# Nanobody variants against an AsnC/Lrp ligand binding domain protein

The target is a bacterial transcription regulator AsnC/Lrp ligand binding domain-containing protein.

Target sequence: MIAFVLCKLVAGLEQKAIQQIKSVRGVKDVYLTFGGWDAVLVAESDTIDKLSGLIVREVRGIHGVQTTETLVTTNL

Starting nanobody (VHH), numbered sequentially along the chain: QLQLVESGGGLVQAGGSLRLSCTASGSVFAQGWFRQGPGKEREFVAIIVVASLKPWYVDSVKGRFTISRDNAKNTLYLQMNSLKSEDTAVYYCAAVDLEELDKEYWGKGTRVTVSS

Backbone model:
């Protein structure tokens, strides 16, 4: 399954946060964005439980990641 | 408000091909295809991120379907080859807004019927 994870990042920590986000297993791509969100991750996982428990939790634990919101493609 | 207009649906024999089109009226971050078969829930088919043109597919269509985008025309395509009866569905174009990434838009759908 594929999901978009929308991120708000702490000003001044964006570059460090993005590098750590790219190293999270299951994060396939990262796009910098403008507007209400700072980045979008493309995440791939076998299950919703692995997506939320492994990928989203690890991303939220990164210094410089403030807020995340997940758009699961199966539930668009 | 962003609008999505699909076309290209129709009746086709198994093993045949169809090409779906979807034109967006404004800027999008990602654009893709979903489908809903008779008595089934809507399912993901394919999506493309506009900035990279990088595609993702559901496993059941890999090797048979190709998603692509003409960014100059703001138009998404789905080339569907080797069609099977289980591909029979209403195909919906969907998009994620470029500036309001938590906003999604849907087309009205185009019907694809694959006869055996």
């Amino acid at each position: 399954m594929i999901a978009f994870v929308l991120c708000k990042l702490v000003a001044g920590l964006e570059q460090k946060a993005i590098q750590q986000i790219k190293s999270v297993r299951g994060v396939k791509d990262v796009y910098l964005t403008f507007g209400g969100w700072d980045a979008v991750l493309v995440a791939e996982s076998d299950t919703i439980d692995k997506l939320s428990g492994l990928i989203v939790r690890e991303v939220r634990g990164i210094h410089g990641v403030q807020t995340t919101e997940t758009l699961v493609t199966t539930n668009l | 408000q962003l609008q999505l207009v699909e076309s290209g649906g129709g009746l086709v024999q198994a093993g045949g091909s169809l090409r779906l089109s979807c034109t967006a009226s404004g800027s999008v971050f990602a654009q893709g295809w979903f489908r809903q078969g008779p008595g089934k829930e809507r399912e993901f088919v394919a999506i493309i991120v506009v900035a990279s043109l990088k595609p993702w597919y559901v496993d059941s269509v890999k090797g048979r379907f190709t998603i692509s985008r003409d960014n100059a025309k703001n138009t998404l395509y789905l080339q569907m080859n080797s069609l099977k009866s289980e591909d029979t569905a209403v195909y919906y174009c969907a998009a994620v807004d470029l500036e309001e990434l938590d906003k999604e838009y849907w087309g009205k759908g185009t019907r694809v019927t694959v006869s055996s």

Every structure and every effect on binding described here comes from computation, not experiment.

## 1. Positions 51 and 96

Following A to I at position 51 and V to I at position 96, the binder is predicted to bind more strongly. Binder A51 has no stable partner, whereas I51 reaches target Y31, and position 96 stays against target F4. Extra aliphatic surface on these aromatic rings probably helps, though neither mutation is tested alone. This candidate becomes the running best.

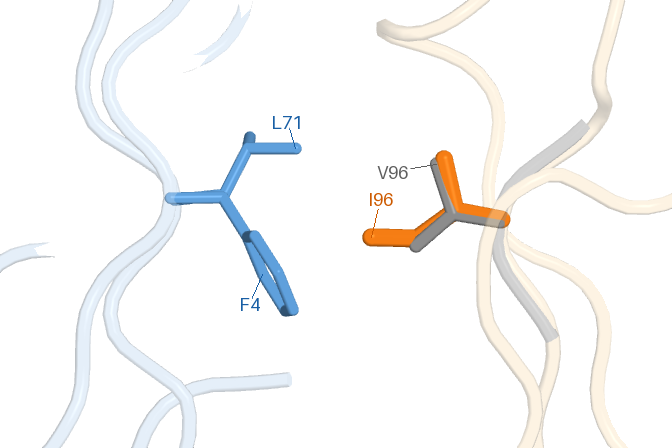
V to I at position 96, with the old side chain gray, the new one orange, and target F4 and L71 blue. Each close-up shows one of several predicted models, with close polar atoms joined by dashes; only those that persist from model to model count as bonds in the text.

## 2. Positions 56 and 102

With W to Y at position 56 and D to T at position 102, predicted affinity is roughly maintained. Binder Y56 keeps the packing on target I2 and V42 and adds hydrogen bonds to target D29 and Y31. Binder T102 removes a negative charge near target E69 and touches target W37. These gains may be offset elsewhere, as binder D59 approaches like-charged target E44 and binder L101 leaves target V40. Neither mutation is kept.

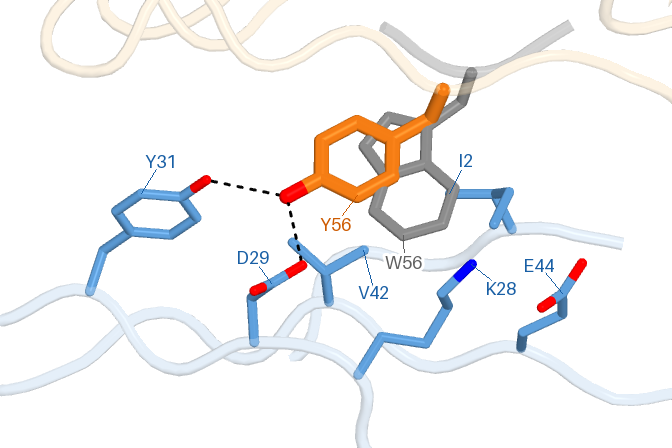
W to Y at position 56, among target I2, D29, Y31 and V42.

## 3. Position 47

I to R at position 47 renders the binder far less sticky in the prediction. Binder I47 rests on target F4, while the arginine variant cannot be placed reliably. A long, charged side chain is probably hard to accommodate in this hydrophobic contact, and the running best keeps isoleucine.

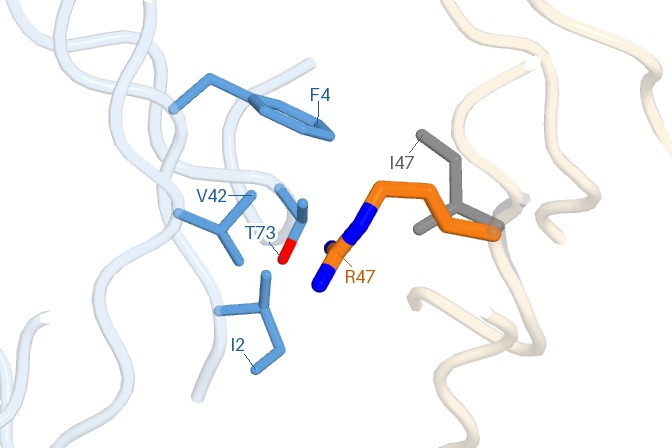
I to R at position 47, laid onto the earlier pose beside target I2, F4, V42 and T73.

## 4. Positions 49 and 56

This candidate pairs V to F at position 49 with W to K at position 56. The predicted call is greatly reduced binding. Binder V49 normally meets target F4 and Y31, and binder W56 covers target I2 and V42. No dependable complex emerges, so crowding by phenylalanine and a charge on a nonpolar patch are only possible explanations. Both mutations are dropped.

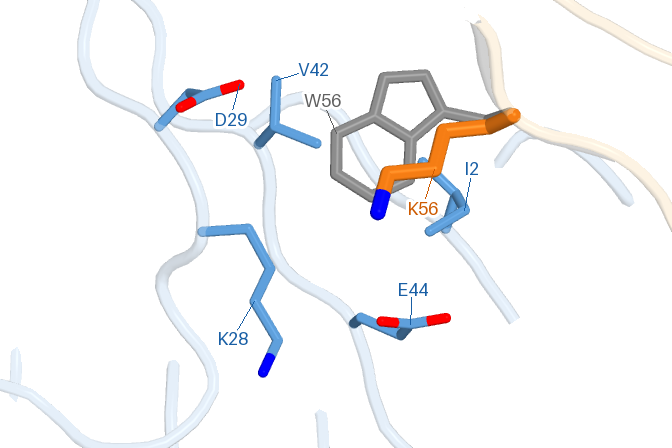
W to K at position 56, superimposed on the earlier pose with target I2, K28, D29, V42 and E44.

## 5. Position 96

Following I to W at position 96, the binder is expected to bind more weakly. Tryptophan contacts target F4 as isoleucine does, but binder F44 loses its contact with target T73. The bulky indole may shift the binder enough to loosen packing elsewhere. Isoleucine stays.

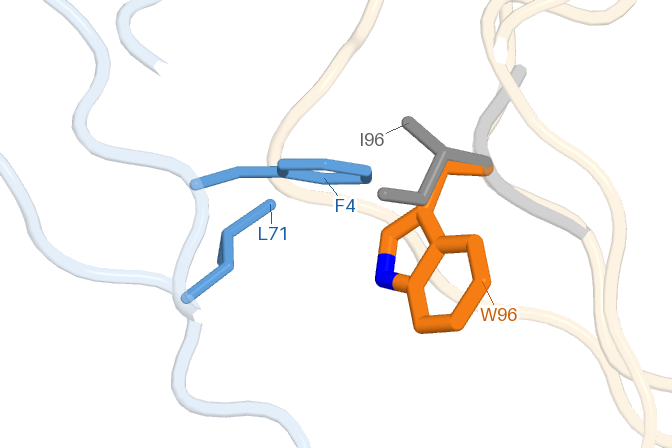
I to W at position 96, next to target F4 and L71.

## 6. Position 54

The variant with K to R at position 54 has about the same computed affinity as the running best. Both side chains lie against target D29 and form a salt bridge with it, suggesting that either positive group serves. The running best is unchanged.

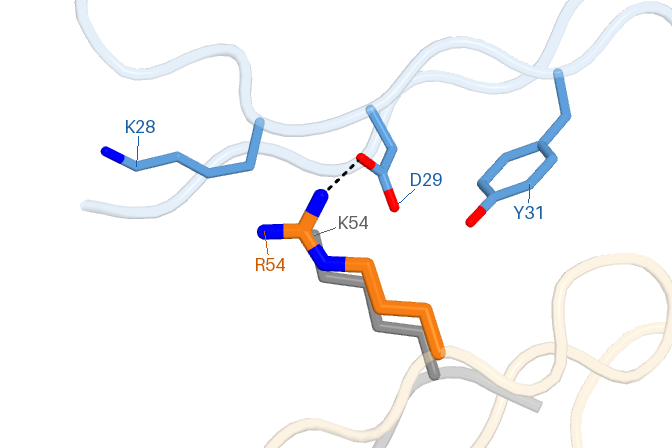
K to R at position 54, with target K28, D29 and Y31.

## 7. Position 30

A to V at position 30 makes the modelled binder less sticky. Both residues touch target F4, but with valine the contact between binder F44 and target T73 disappears. There may be too little room here for a branched side chain, so that the binder sits differently. Alanine is retained.

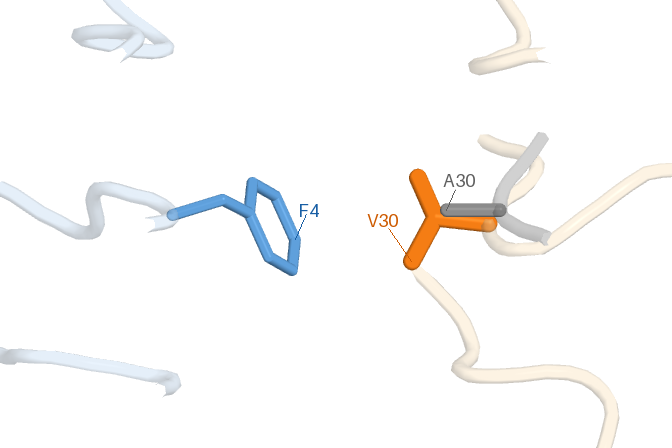
A to V at position 30, beside target F4.

## 8. Positions 47 and 49

Here I to V at position 47 accompanies V to G at position 49, and the prediction is much weaker binding. In the running best, both binder residues contact target F4, and position 49 also meets target Y31. The candidate has no trustworthy binding pose. Shortening both side chains probably strips cover from the rings, though their separate costs are unknown. Neither is carried forward.

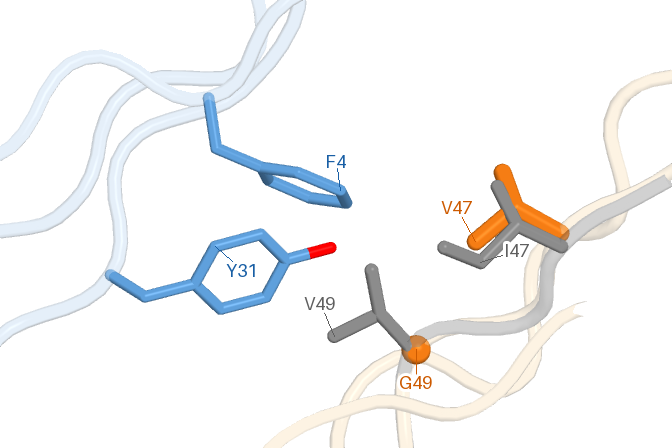
I to V at position 47 and V to G at position 49, overlaid on the earlier pose near target F4 and Y31.

## 9. Position 52

After S to G at position 52, the binder is predicted to hold the target more weakly. Binder S52 touches target Y31 and hydrogen-bonds to it, while G52 makes no lasting contact. Binder F44 also parts from target T73. The missing hydroxyl is a likely cause, perhaps together with a more flexible loop. Serine stays.

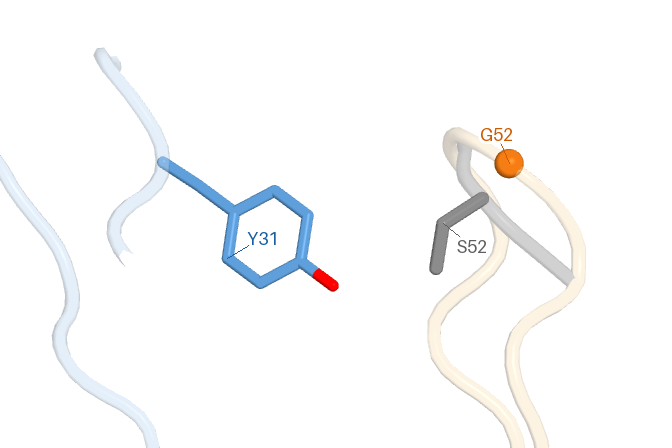
S to G at position 52, next to target Y31.

## 10. Positions 49 and 54

With V to L at position 49 and K to H at position 54, predicted affinity falls steeply. The running best uses V49 against target F4 and Y31, and K54 in a salt bridge to target D29. This candidate's placement is uncertain. Leucine may fit poorly, and mostly neutral histidine is unlikely to replace lysine's charge, but either could dominate. Both are discarded.

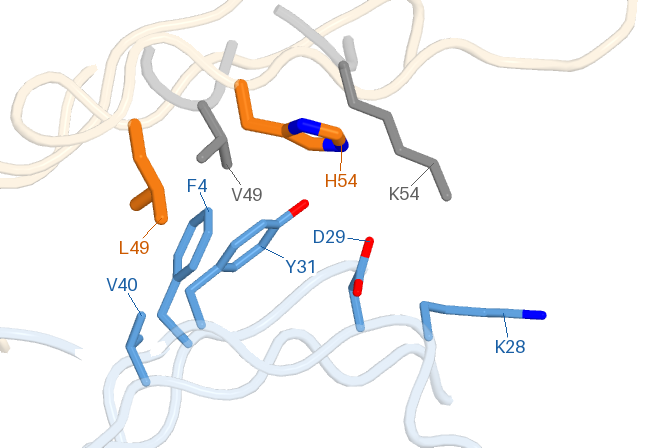
V to L at position 49 and K to H at position 54, with target F4, D29, Y31 and V40.

## 11. Position 29

F to G at position 29 leaves the binder far less sticky in the model. Binder F29 spans target F4, Y31 and V40, and without it no convincing complex is found. Removing the ring probably leaves a gap over this hydrophobic cluster. The running best keeps phenylalanine.

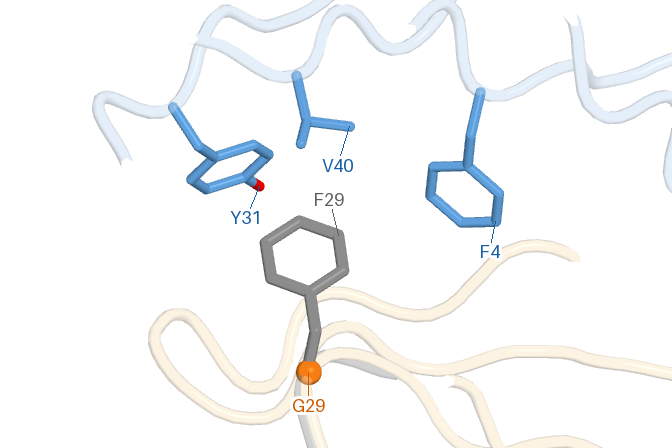
F to G at position 29, placed on the earlier pose with target F4, Y31 and V40.

## 12. Positions 54 and 104

This candidate combines K to R at position 54 with E to P at position 104. The predicted call is enhanced binding. Binder R54 preserves the salt bridge to target D29, and binder P104 lies against target L76, as the glutamate does. Since arginine alone changes little in candidate 6, the gain probably comes from position 104, where a nonpolar ring should suit leucine better than a carboxylate. Both mutations enter the running best.

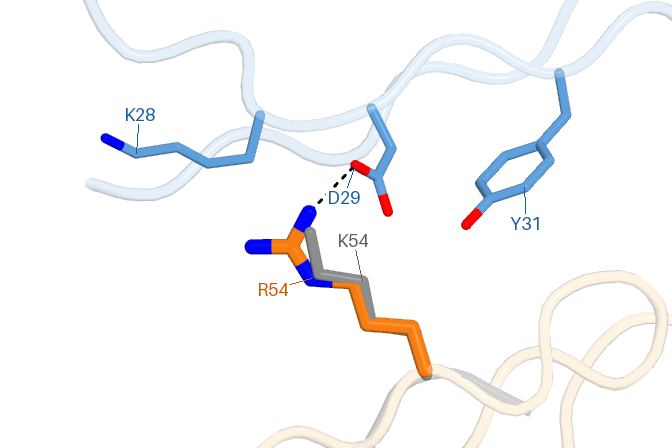
K to R at position 54, near target K28, D29 and Y31.

## 13. Position 96

Following I to F at position 96, modelled binding is weaker. Binder F96 keeps target F4 and reaches target L76, while binder L98 picks up target T33. However, binder F44, V49 and L101 lose their contacts with target T73, F4 and T33, respectively. As with tryptophan, an aromatic ring here seems to disturb more packing than it adds. Isoleucine remains.

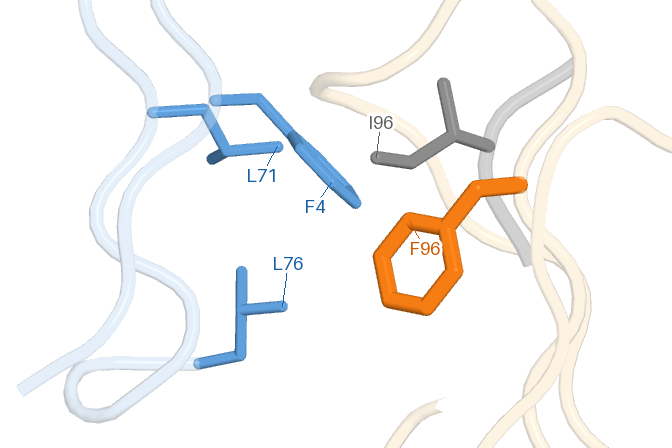
I to F at position 96, among target F4, L71 and L76.

## 14. Position 104

The variant with P to I at position 104 shows increased predicted affinity. Both residues contact target L76, so the contacts alone do not explain the gain. Isoleucine may offer a better hydrophobic fit or relieve proline's backbone constraint. This candidate becomes the running best.

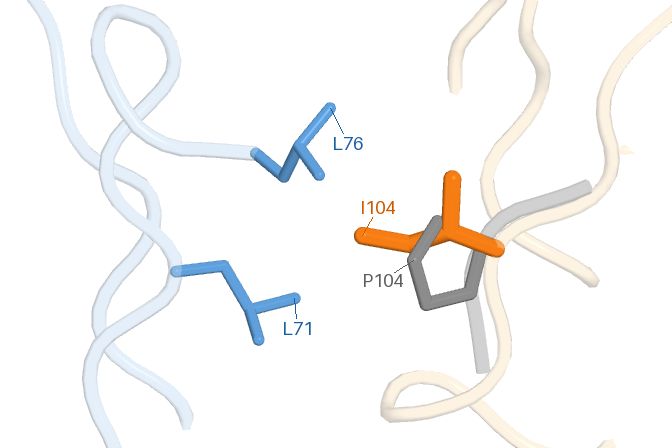
P to I at position 104, beside target L71 and L76.

## 15. Position 29

S replaces F in this candidate, and that mutation, F to S at position 29, is predicted to make the binder much less sticky. The packing on target F4, Y31 and V40 gives way to an uncertain pose. Small, polar serine presumably fills the ring's space little better than glycine does. The mutation is not kept.

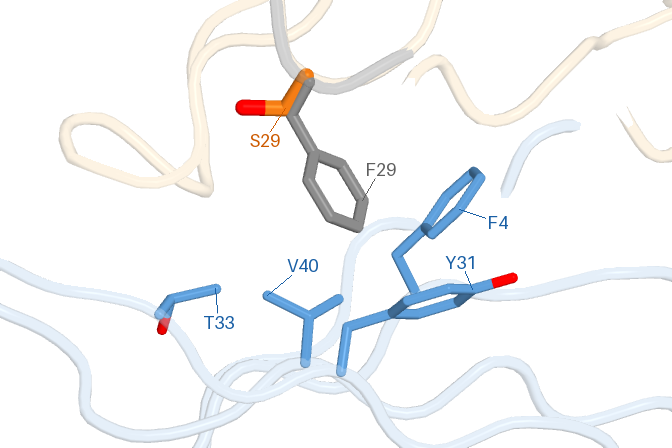
F to S at position 29, laid onto the earlier pose with target F4, Y31, T33 and V40.

## 16. Position 54

For R to Y at position 54, the predicted call is sharply reduced binding. Binder R54 forms a salt bridge with target D29, whereas Y54 finds no consistent partner. Given that lysine and arginine perform alike, positive charge appears to be what this site needs. Arginine stays.

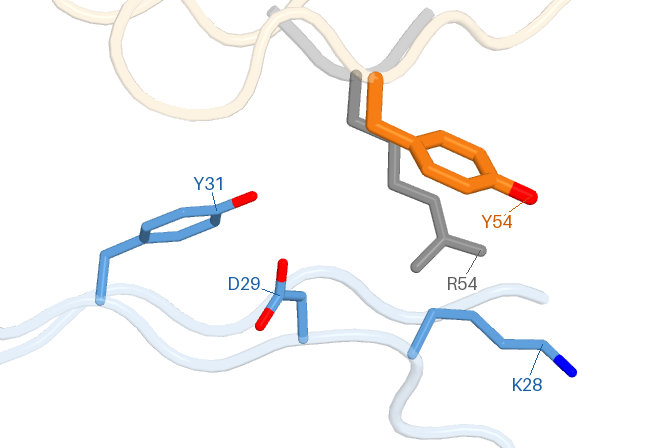
R to Y at position 54, with target K28, D29 and Y31.

## 17. Positions 29 and 54

After F to V at position 29 and R to A at position 54, the binder is expected to bind far more weakly. The mutations remove both the ring that meets target F4, Y31 and V40 and the charge paired with target D29. No reliable pose results, and either loss could be responsible. The running best stands.

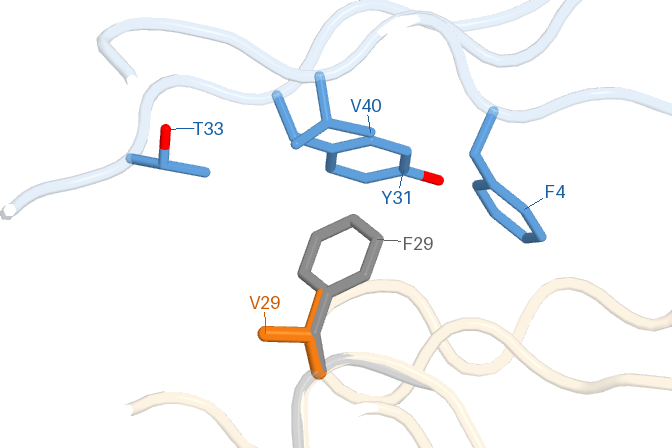
F to V at position 29, superimposed on the earlier pose near target F4, Y31, T33 and V40.

## 18. Positions 29 and 99

With F to L at position 29 and E to Y at position 99, computed affinity decreases greatly. Binder L29 retains target V40 but loses target F4 and Y31, and binder L101 comes away from target V40. Binder E99 has no stable contact, and Y99 only grazes target F34, G35 and G36. The lost aromatic packing is the likelier cause, although the mutations are not tested separately. Neither is adopted.

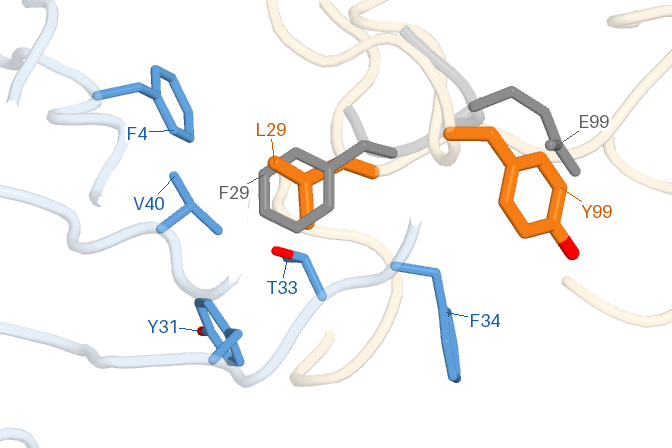
F to L at position 29 and E to Y at position 99, with target F4, Y31, T33, F34 and V40.

## The overall best design

Candidate 14 is the overall best: QLQLVESGGGLVQAGGSLRLSCTASGSVFAQGWFRQGPGKEREFVAIIVVISLRPWYVDSVKGRFTISRDNAKNTLYLQMNSLKSEDTAVYYCAAIDLEELDKIYWGKGTRVTVSS

Relative to the start, it carries A to I at position 51, K to R at position 54, V to I at position 96 and E to I at position 104. Its predicted binding is far better than that of the starting design, and its interface is modelled with moderate confidence.

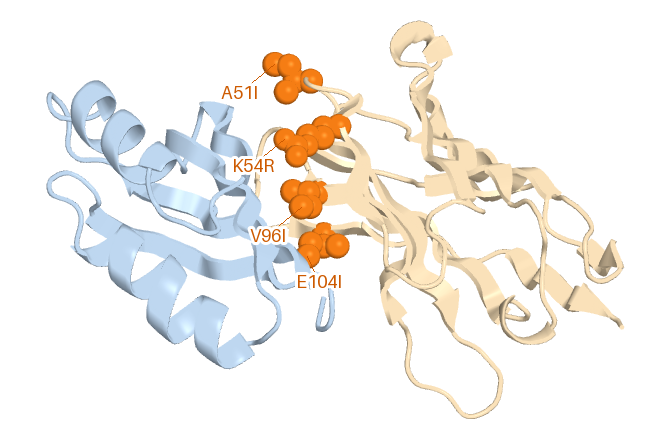
The whole final complex, with the target pale blue, the binder pale orange and side chains that differ from the start as orange spheres.

## What this target wants from a binder

The predictions favor closely fitted hydrophobic cover over target F4, Y31 and V40. Binder F29 spans that patch, supported by A30, I47, V49, I51 and I96, and every candidate replacing F29, I47 or V49 fares far worse, though several carry a second mutation. Around this core, binder W56 covers target I2 and V42, and binder L101 meets target L6, T33, W37 and V40. Against target L76, position 104 does best with a nonpolar side chain, isoleucine ahead of proline.

The favored polar contacts are a serine hydroxyl at binder position 52 for target Y31 and lysine or arginine at position 54 for target D29.

The predictions argue against removing either polar partner, shrinking binder position 29 or placing arginine at position 47. Extra bulk also needs care: valine at position 30 and aromatic rings at position 96 still reach target F4, but each comes with lost packing between binder F44 and target T73 and weaker predicted binding.